# Mutating a nanobody against TsaE

The target is the tRNA threonylcarbamoyladenosine biosynthesis protein TsaE from Pseudomonadota: MIVESTPDPVVVQAIVWQTEADTRAFARRLAAHPALRNAFIELHGELGAGKTTFVRHLLHALGVHGRIKSPTYAVVEPHEVADLHIWHFDFYRFDDPREWEDAGFRDIFASPGLKLAEWPEKATQYIPRADLAIKIEAMLDESRQVSLSAQTPLGRELLA

The starting nanobody, numbered sequentially along its chain: EVQLVESGGGVVQPGGSLRLSCAASGSTISGALMAWYRQAPGKQRELVALITDGGNTYSADSVKGRFTISRVNAKDTVYLQMNSLRPEDTALYYCYMLKLVDGRLRSYWGQGTLVTVSS

Predicted complex (target, then binder):
């Protein structure tokens, strides 16, 4: 057996969202991409950085109706549009690995559909590698510095 | 002492209907994620349906359109309405609650209620 150890390239881009309209435009661009429908996206940033705002715009662009809020206390919020399953996670309150196994989240991540995770660092040892990691930093002028790291071929496709 | 007690299981013919109930005691279900899982003989436990406190739901593709999860927080009760039952739905059905308790997420499981769909 021959084992090939070749690191996959990670593509990193930096962009700025000057206003929430820029956040919405970026979300709409992602929503239009067919590869999104089976992607896993991680969202990093402090409280108030804009993670949930981005998720709201993305879900609205995909056709999810109604109010979108982070499922901080429930850990997960499912959404469905046509045949697309969307799983919005917030791991902020997650601190016990037994809850991961009991809740069956591993099976959700293995299933088809879009997975969005806020506070993924709280579940690092359990969640799979994200296709795209988005880090959002709020600036004093209320703009957002955004780092995009594509960690898989699917993630690189989303940024192309 | 949080307890989840399932009821409503039984034997039913294919095409029939059952409604499972899960009553929580020692805790409210308000604020919690509630779900139904099932385990058929020789198979792994699988998620059947879940409902968030906000009322959003999910059903597994195998039961979609046939099973409906609902909740009544005032009664601390969650339901699974099962219609058009098939032999492959035969399983032990478990109620599950995920709730923040004293700053920590806690999982709670019921003991299960048996559903048998026999021809």
């Amino acid at each position: 057996m021959i084992v090939e150890s070749t690191p996959d390239p990670v593509v990193v881009q930096a962009i700025v969202w000057q206003t929430e309209a820029d956040t919405r435009a970026f979300a709409r661009r992602l929503a239009a991409h067919p590869a999104l429908r089976n992607a896993f996206i991680e969202l990093h940033g402090e409280l108030g950085a804009g993670k949930t705002t981005f998720v709201r715009h993305l879900l609205h662009a995909l056709g999810v109706h109604g109010r979108i809020k982070s499922p901080t206390y429930a850990v997960v919020e499912p959404h469905e549009v046509a045949d697309l399953h969307i799983w919005h996670f917030d791991f902020y309150r997650f601190d016990d690995p037994r809850e991961w196994e009991d809740a069956g989240f591993r099976d959700i991540f293995a299933s088809p559909g879009l997975k969005l995770a806020e506070w993924p660092e709280k579940a690092t040892q359990y969640i799979p590698r994200a296709d795209l990691a988005i880090k959002i930093e709020a600036m004093l002028d209320e703009s957002r510095q955004v780092s995009l790291s594509a960690q898989t071929p699917l993630g690189r496709e989303l940024l192309a | 002492e949080v307890q989840l007690v399932e009821s409503g299981g039984g034997v039913v013919q294919p095409g029939g209907s059952l409604r499972l109930s899960c009553a929580a005691s020692g805790s409210t279900i308000s604020g919690a994620l509630m779900a139904w899982y099932r385990q058929a003989p020789g198979k792994q436990r699988e998620l059947v349906a879940l409902i968030t406190d906000g009322g959003n739901t999910y059903s597994a593709d195998s039961v979609k359109g046939r099973f409906t999860i609902s909740r009544v927080n005032a009664k601390d009760t969650v339901y699974l309405q099962m219609n058009s039952l098939r032999p492959e739905d035969t399983a032990l059905y478990y109620c599950y609650m995920l709730k923040l308790v004293d700053g920590r997420l806690r999982s709670y499981w019921g003991q299960g209620t048996l559903v048998t769909v026999s021809s």

All structures and binding outcomes here come from computer prediction, not from measurement.

Mutant 1 is p.Ile29Gly in CDR1, where the isoleucine has no lasting contact with the target. With this mutation, binding is predicted to be better, and it enters the baseline. Glycine makes no steady contact either, but the binder's Ala32 now meets target Tyr73 and Ala74, and its Thr52 reaches Ala74. The benefit seems indirect, perhaps from a more flexible loop letting other residues settle.

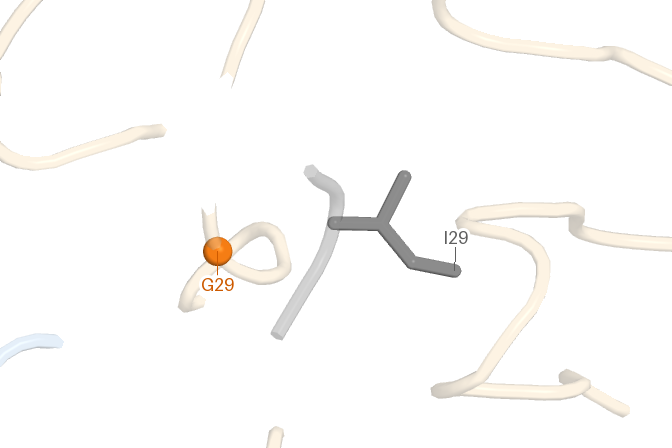
The site of p.Ile29Gly, with the old binder overlaid on the new pose, the old side chain gray and the new residue orange; target residues, blue in these close-ups, are too distant to appear. Only one of the repeated predictions is pictured each time, with dashes for its possible hydrogen bonds; a bond that most other predictions lack is treated as absent in the text.

Mutant 2 is p.Asn56Met in CDR2. The asparagine hydrogen-bonds to target Glu77 and the backbone of Pro78, and rests against that proline. This form is predicted to perform worse than the baseline and is dropped. Methionine touches both residues without the hydrogen bonds, while the binder's Thr52 loses its own bond to Glu77 and its contact with Ala74. Leaving the glutamate short of polar partners may be the cost.

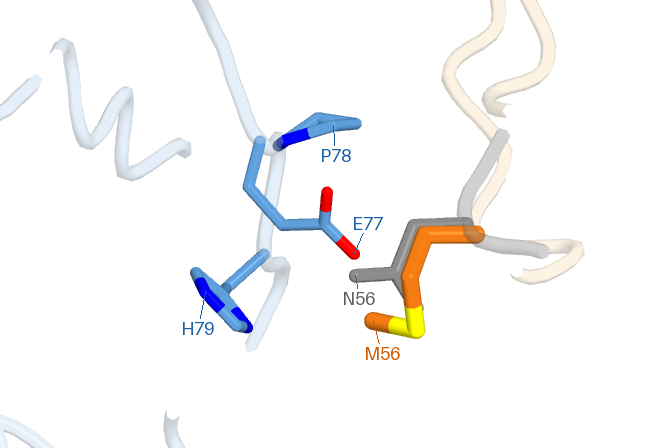
p.Asn56Met beside target Glu77, Pro78 and His79.

Mutant 3 is p.Leu105Tyr in CDR3, where leucine only grazes target Tyr73, Val75, Arg93, Phe94 and Glu99. The predicted verdict is a probable improvement, and tyrosine joins the baseline. It lies against Val75, Arg93, Phe94 and Glu99 and hydrogen-bonds to the target backbone at Thr72 and Tyr73. A ring that fills the space and ends in a hydroxyl apparently outweighs the hydrogen bonds lost by the binder's Tyr37 and Ser107.

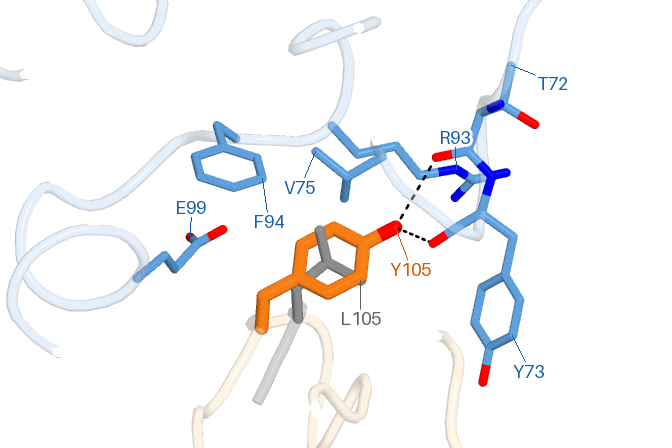
p.Leu105Tyr among target Thr72, Tyr73, Val75, Arg93, Phe94 and Glu99.

Mutant 4 combines p.Arg104Gln and p.Tyr105Arg in CDR3. Arg104 forms a salt bridge with target Asp96, touches Glu99 and sits near the like-charged Arg98; Tyr105 holds the site just described. Against the baseline, this variant loses heavily on predicted affinity, and neither mutation is kept. Gln104 has no steady contact. Arg105 bonds to the target backbone and forms salt bridges with Asp95 and Glu99, but leaves Val75 and Phe94. The new charge pairs may not repay the lost hydrophobic contact, though either mutation could be responsible.

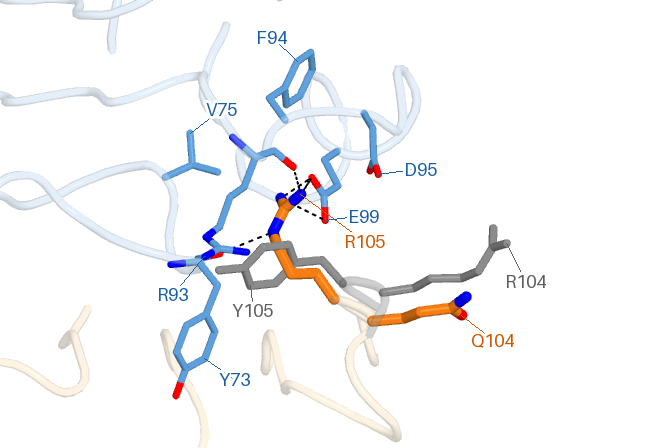
p.Tyr105Arg and p.Arg104Gln, with the old binder overlaid on the new pose, near target Tyr73, Val75, Arg93, Phe94, Asp95 and Glu99.

Mutant 5 pairs p.Tyr58Asn in CDR2 with p.Arg104Trp. Tyr58 lies against target Pro78, His85 and Trp87, while Arg104 has its salt bridge to Asp96. With both mutations, predicted binding is far poorer, so the baseline stands. The binder cannot be placed reliably, leaving no new contacts to interpret. Giving up either the aromatic surface or the charge pair could plausibly hurt.

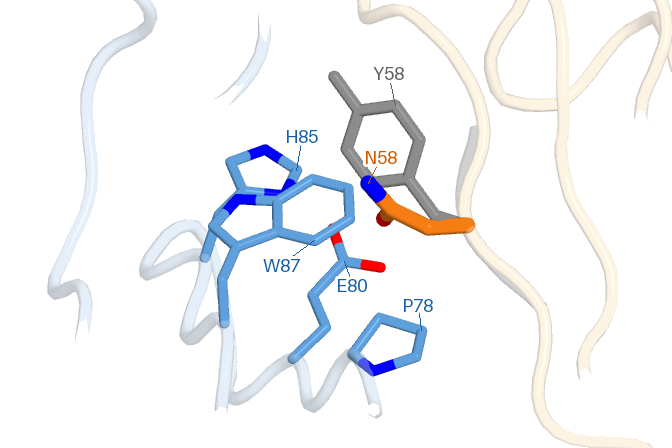
The p.Tyr58Asn site with target Pro78, Glu80, His85 and Trp87.

Mutant 6 is p.Asn56Phe, replacing an asparagine that currently hydrogen-bonds to target Glu77 and touches Pro78. This form is predicted to perform on a par with the baseline and is not adopted. The ring spreads over Glu77, Pro78 and His79, and the binder's Tyr105 gains a backbone hydrogen bond to target Glu99. These additions may roughly offset the missing bond to Glu77.

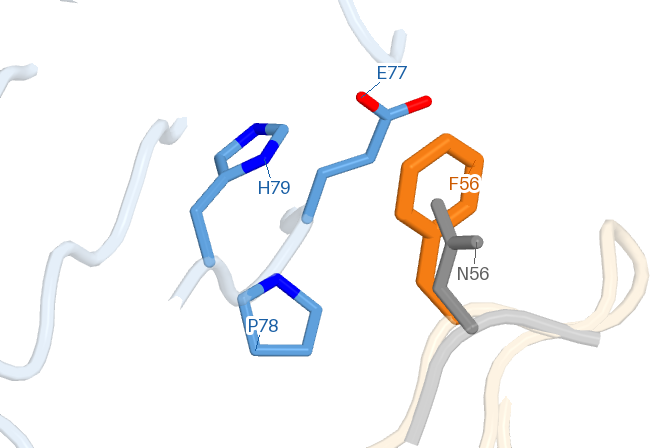
p.Asn56Phe next to target Glu77, Pro78 and His79.

Mutant 7 combines p.Ala32Leu in CDR1 with p.Thr52Ser in CDR2. Ala32 touches target Tyr73, and Thr52 touches Ala74 and Glu77. The prediction for the pair is a probable improvement, and both enter the baseline. Leu32 takes over the contact with Ala74, and Ser52 hydrogen-bonds to Glu77. The binder's Leu33 also reaches target Val76, while its Leu47 and Leu50 meet Trp87. A snugger fit along the target's strands is a likely reason, but the credit cannot be divided.

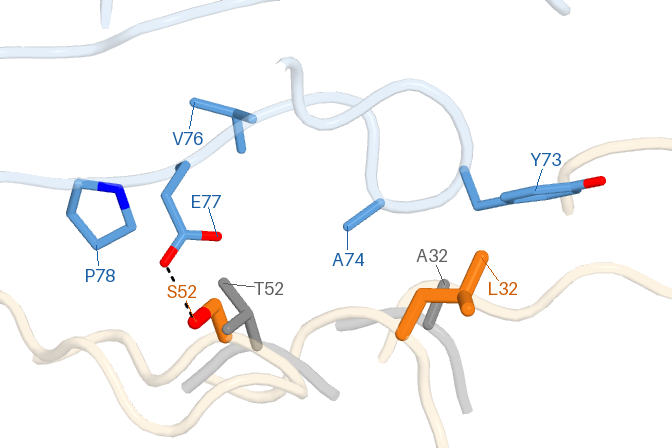
p.Thr52Ser and p.Ala32Leu with target Tyr73, Ala74, Val76, Glu77 and Pro78.

Mutant 8 is p.Tyr105Leu, restoring the starting residue. The tyrosine bonds to the target backbone at Thr72 and Tyr73 and contacts Tyr73, Val75, Arg93, Phe94 and Glu99. Against the baseline, the variant loses on modelled affinity, so tyrosine stays. Leucine touches only Arg93, and several framework contacts disappear too. Together with mutant 3, this suggests that hydrophobicity alone is not enough here.

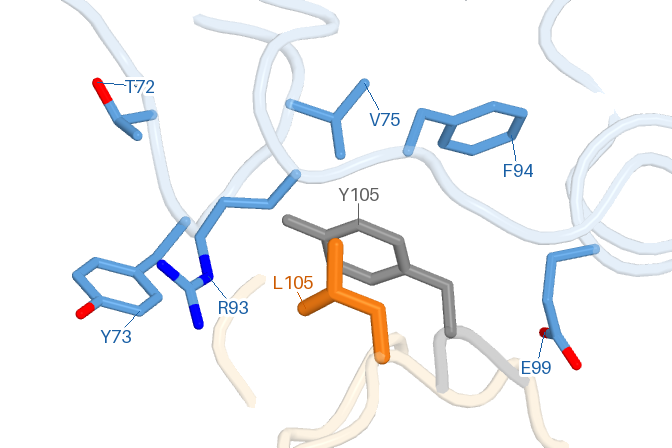
p.Tyr105Leu among target Thr72, Tyr73, Val75, Arg93, Phe94 and Glu99.

Mutant 9 is p.Tyr96Met in CDR3. The tyrosine rests on target Gly104 and hydrogen-bonds to its backbone. If methionine replaces it, binding is expected to be poorer, and the mutation is discarded. Met96 touches target Ala103 instead, and the binder's Tyr37 and Trp109 also lose their packing against Gly104. Glycine leaves the backbone open to flat rings, and Tyr96 may hold this aromatic cluster in place.

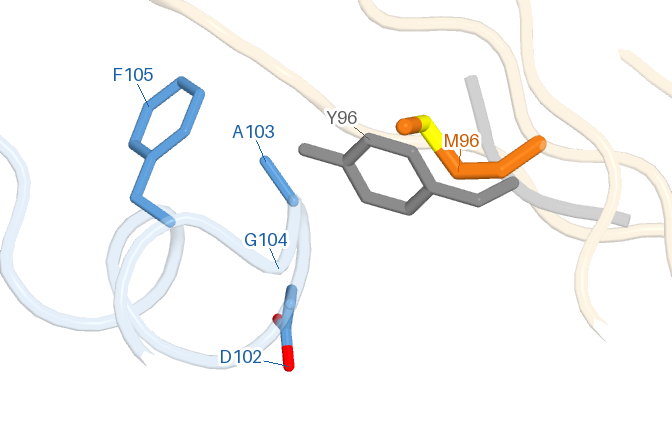
p.Tyr96Met near target Asp102, Ala103, Gly104 and Phe105.

Mutant 10 is p.Asn56Arg. In the present baseline, Asn56 touches target Glu77 and Pro78, bonding to the glutamate and to the proline's backbone. The arginine form is predicted to perform about as well as the baseline, which stays unchanged. Arg56 forms a salt bridge with Glu77 and hydrogen-bonds to His79 and the backbone of target Arg67. The cost of ordering and desolvating a long, charged side chain may cancel these gains.

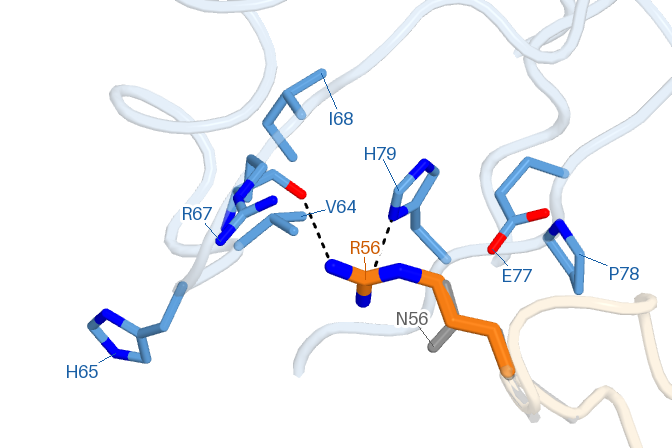
p.Asn56Arg with target Arg67, Glu77, Pro78 and His79 among its neighbors.

Mutant 11 is p.Tyr105Glu, exchanging the ring that spans target Tyr73, Val75, Arg93, Phe94 and Glu99 for an acid. The prediction is a probable impairment, and a large one, so it is not kept. Glu105 touches only Tyr73 and Arg93 and makes none of tyrosine's hydrogen bonds, while the binder's Leu47 and Leu50 lose target Trp87. A carboxylate is presumably ill suited to a partly hydrophobic site that already contains Glu99.

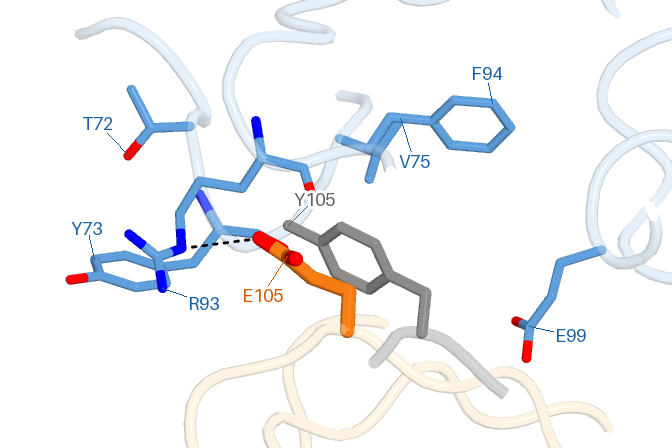
p.Tyr105Glu among target Thr72, Tyr73, Val75, Arg93, Phe94 and Glu99.

Mutant 12 is p.Ser52Tyr, replacing the serine that hydrogen-bonds to target Glu77. Against the baseline, this variant loses badly on predicted affinity, and serine remains. No trustworthy binding arrangement emerges. Since both threonine and serine fit here, the likeliest explanation is that there is too little room for a ring.

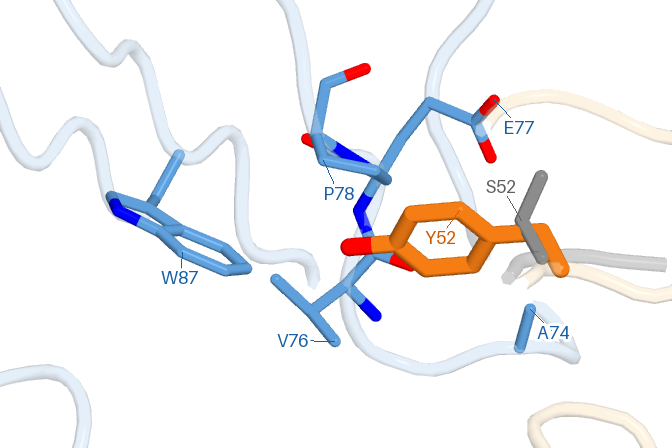
p.Ser52Tyr overlaid on the earlier design's pose, beside target Ala74, Val76, Glu77, Pro78 and Trp87.

Mutant 13 is p.Ser107Trp in CDR3, where serine touches target Asp102. With tryptophan there, binding is predicted to be poorer, so the baseline holds. Trp107 contacts Glu99, Asp102 and Ala103 and bonds to the Asp102 backbone, yet the binder's Tyr37 loses its packing against target Gly104. The bulk may gain local contact at the expense of the neighboring fit.

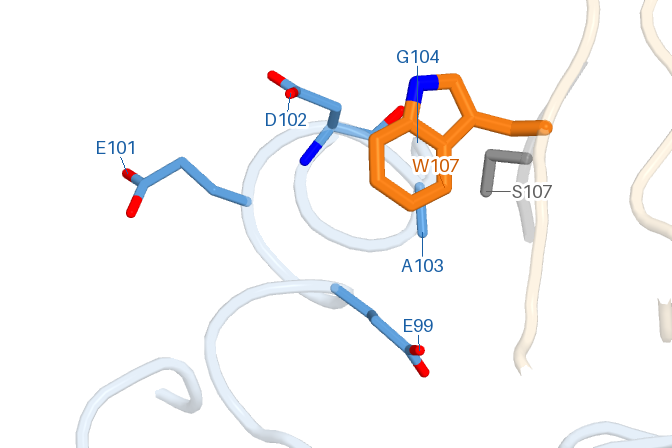
p.Ser107Trp alongside target Glu99, Glu101, Asp102, Ala103 and Gly104.

Mutant 14 combines p.Gly29Ile with p.Gly103Arg in CDR3. Gly29 has no steady target contact, and Gly103 just brushes target Glu99. This form is predicted to perform far worse than the baseline, and both glycines stay. Ile29 has no lasting contact, and Arg103 merely skims target Asp95 and Glu99. The binder's Leu32 loses target Ala74, and its Tyr37 loses packing against Gly104 and Asp107. Altered loop shapes may be responsible. Mutant 1 suggests that isoleucine contributes, but arginine's share is unknown.

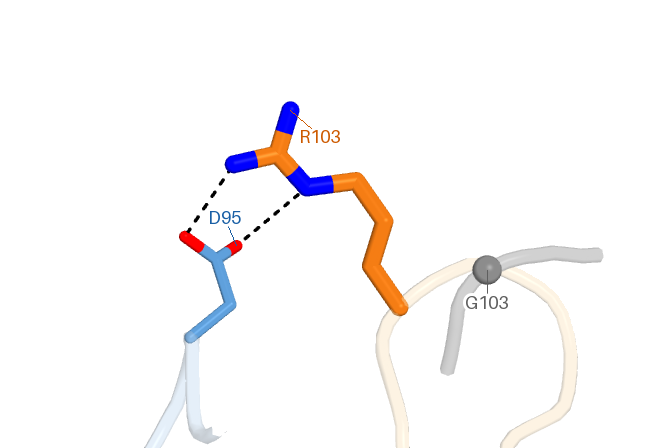
p.Gly103Arg near target Asp95.

Mutant 15 is p.Ser107Tyr, another replacement for the serine resting against target Asp102. The predicted result is a probable impairment, and it is set aside. Tyr107 reaches Glu99, Asp102 and Ala103, but the binder's Tyr37 and Trp109 lose their packing against target Gly104, and its Tyr105 loses Phe94. As with tryptophan, a large ring seems to unsettle more valuable contacts.

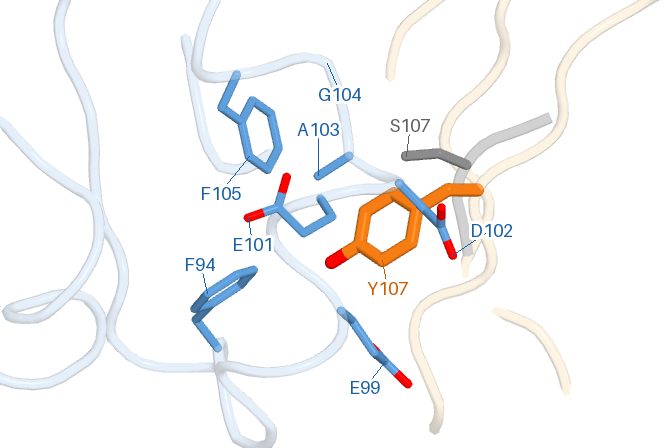
p.Ser107Tyr with target Phe94, Glu99, Asp102, Ala103 and Gly104 among its neighbors.

Mutant 16 repeats p.Asn56Phe, now with Leu32 and Ser52 in place and Asn56 bonding to both target Glu77 and the Pro78 backbone. Against this baseline, the variant loses on predicted affinity and is dropped. The ring again covers Glu77, Pro78 and His79, but the binder's Leu32 loses target Ala74 and its Tyr105 stops packing against Tyr73. A swap that was neutral in mutant 6 may cost more now that asparagine is better engaged.

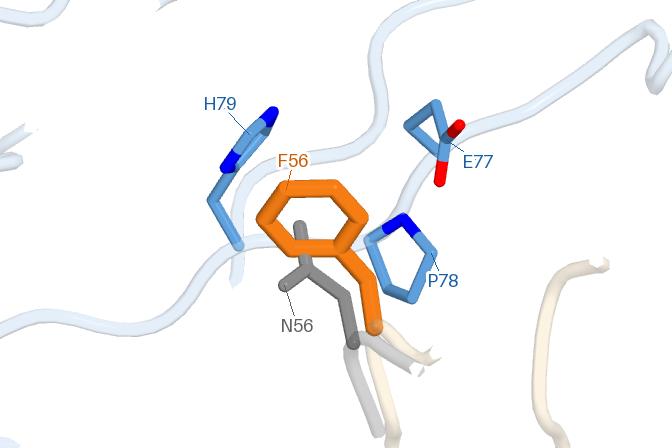
p.Asn56Phe beside target Glu77, Pro78 and His79.

Mutant 17 pairs p.Leu32His with p.Tyr58Ile. Leu32 touches target Ala74, and Tyr58 lies against His85 and Trp87. If both mutations are made, predicted binding is far poorer, and neither is retained. His32 contacts Tyr73 and Ala74, and Ile58 contacts Pro78, His85 and Trp87. Every old partner is still touched, so the contacts do not explain the drop, and neither mutation can be singled out.

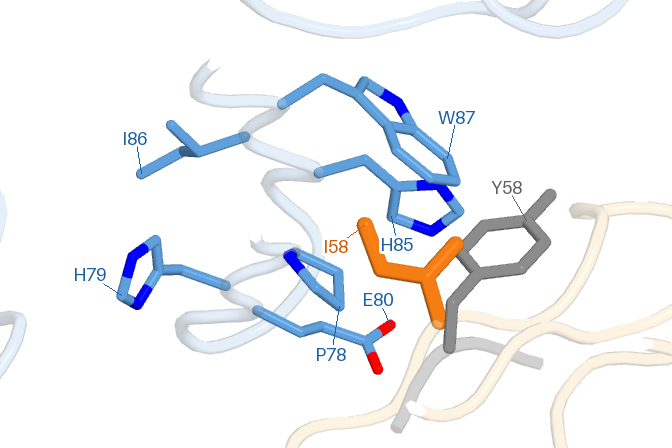
p.Tyr58Ile near target Pro78, Glu80, His85 and Trp87.

Mutant 18 combines p.Asn56Thr and p.Tyr96Asn. Asn56 bonds to target Glu77 and the Pro78 backbone, while Tyr96 covers Gly104 and bonds to its backbone. This form is predicted to perform worse than the baseline and is not carried forward. Thr56 keeps the Glu77 bond but not the backbone one, and Asn96 makes only glancing contact with target Asp102 and Ala103. The binder's Tyr37 and Trp109 lose their packing against Gly104, as in mutant 9. That hints at the missing tyrosine, though threonine may contribute.

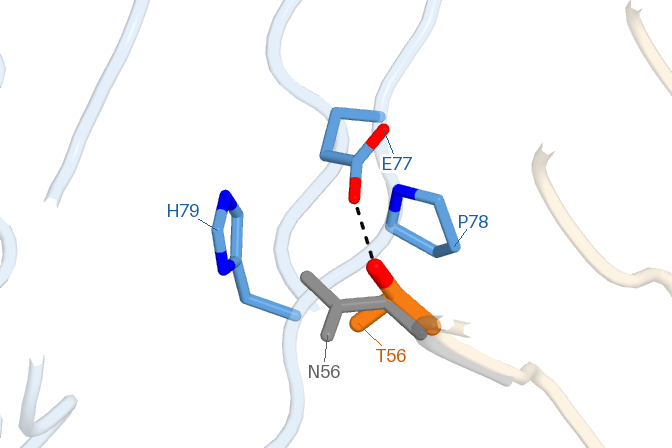
p.Asn56Thr beside target Glu77, Pro78 and His79.

The best design overall is mutant 7, which carries p.Ile29Gly, p.Ala32Leu, p.Thr52Ser and p.Leu105Tyr. It is predicted to bind far better than the starting nanobody, with a confidently modelled interface.

Its sequence is: EVQLVESGGGVVQPGGSLRLSCAASGSTGSGLLMAWYRQAPGKQRELVALISDGGNTYSADSVKGRFTISRVNAKDTVYLQMNSLRPEDTALYYCYMLKLVDGRYRSYWGQGTLVTVSS

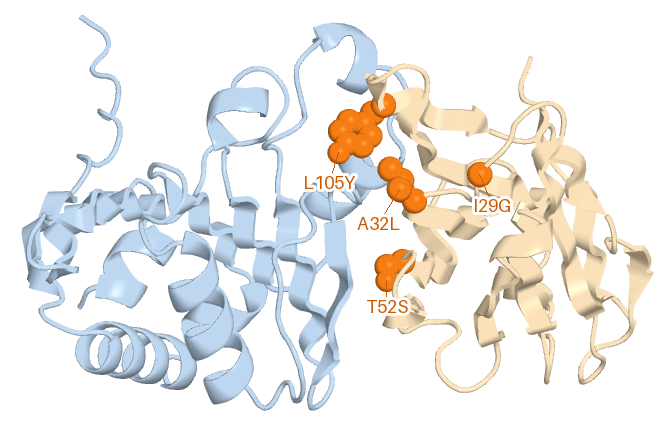
The final complex, with the target pale blue, the binder pale orange and the side chains that differ from the start as orange spheres.

So what does TsaE want from a binder? Most clearly, the predictions favor tyrosine at binder position 105, with its ring against target Val75, Arg93 and Phe94 and its hydroxyl available to the backbone at Thr72 and Tyr73. They also favor tyrosine at binder position 96, working with the framework's Tyr37 and Trp109 around target Gly104.

Along the target's strands, the favored design offers Glu77 small polar partners, Ser52 and Asn56, although arginine at 56 does about as well. The binder's Leu32 and Leu33 cover target Ala74 and Val76, and its Leu47, Leu50 and Tyr58 cover Trp87. Support for Leu32, Tyr58 and Arg104 comes only from paired mutations, so it is less certain. Glycine at binder position 29 is favored without any steady contact of its own.

The predictions argue against large rings at binder positions 52 and 107, leucine or glutamate at 105, and purely hydrophobic replacements at 56. They favor side chains that fit their own site while leaving the neighboring contacts intact.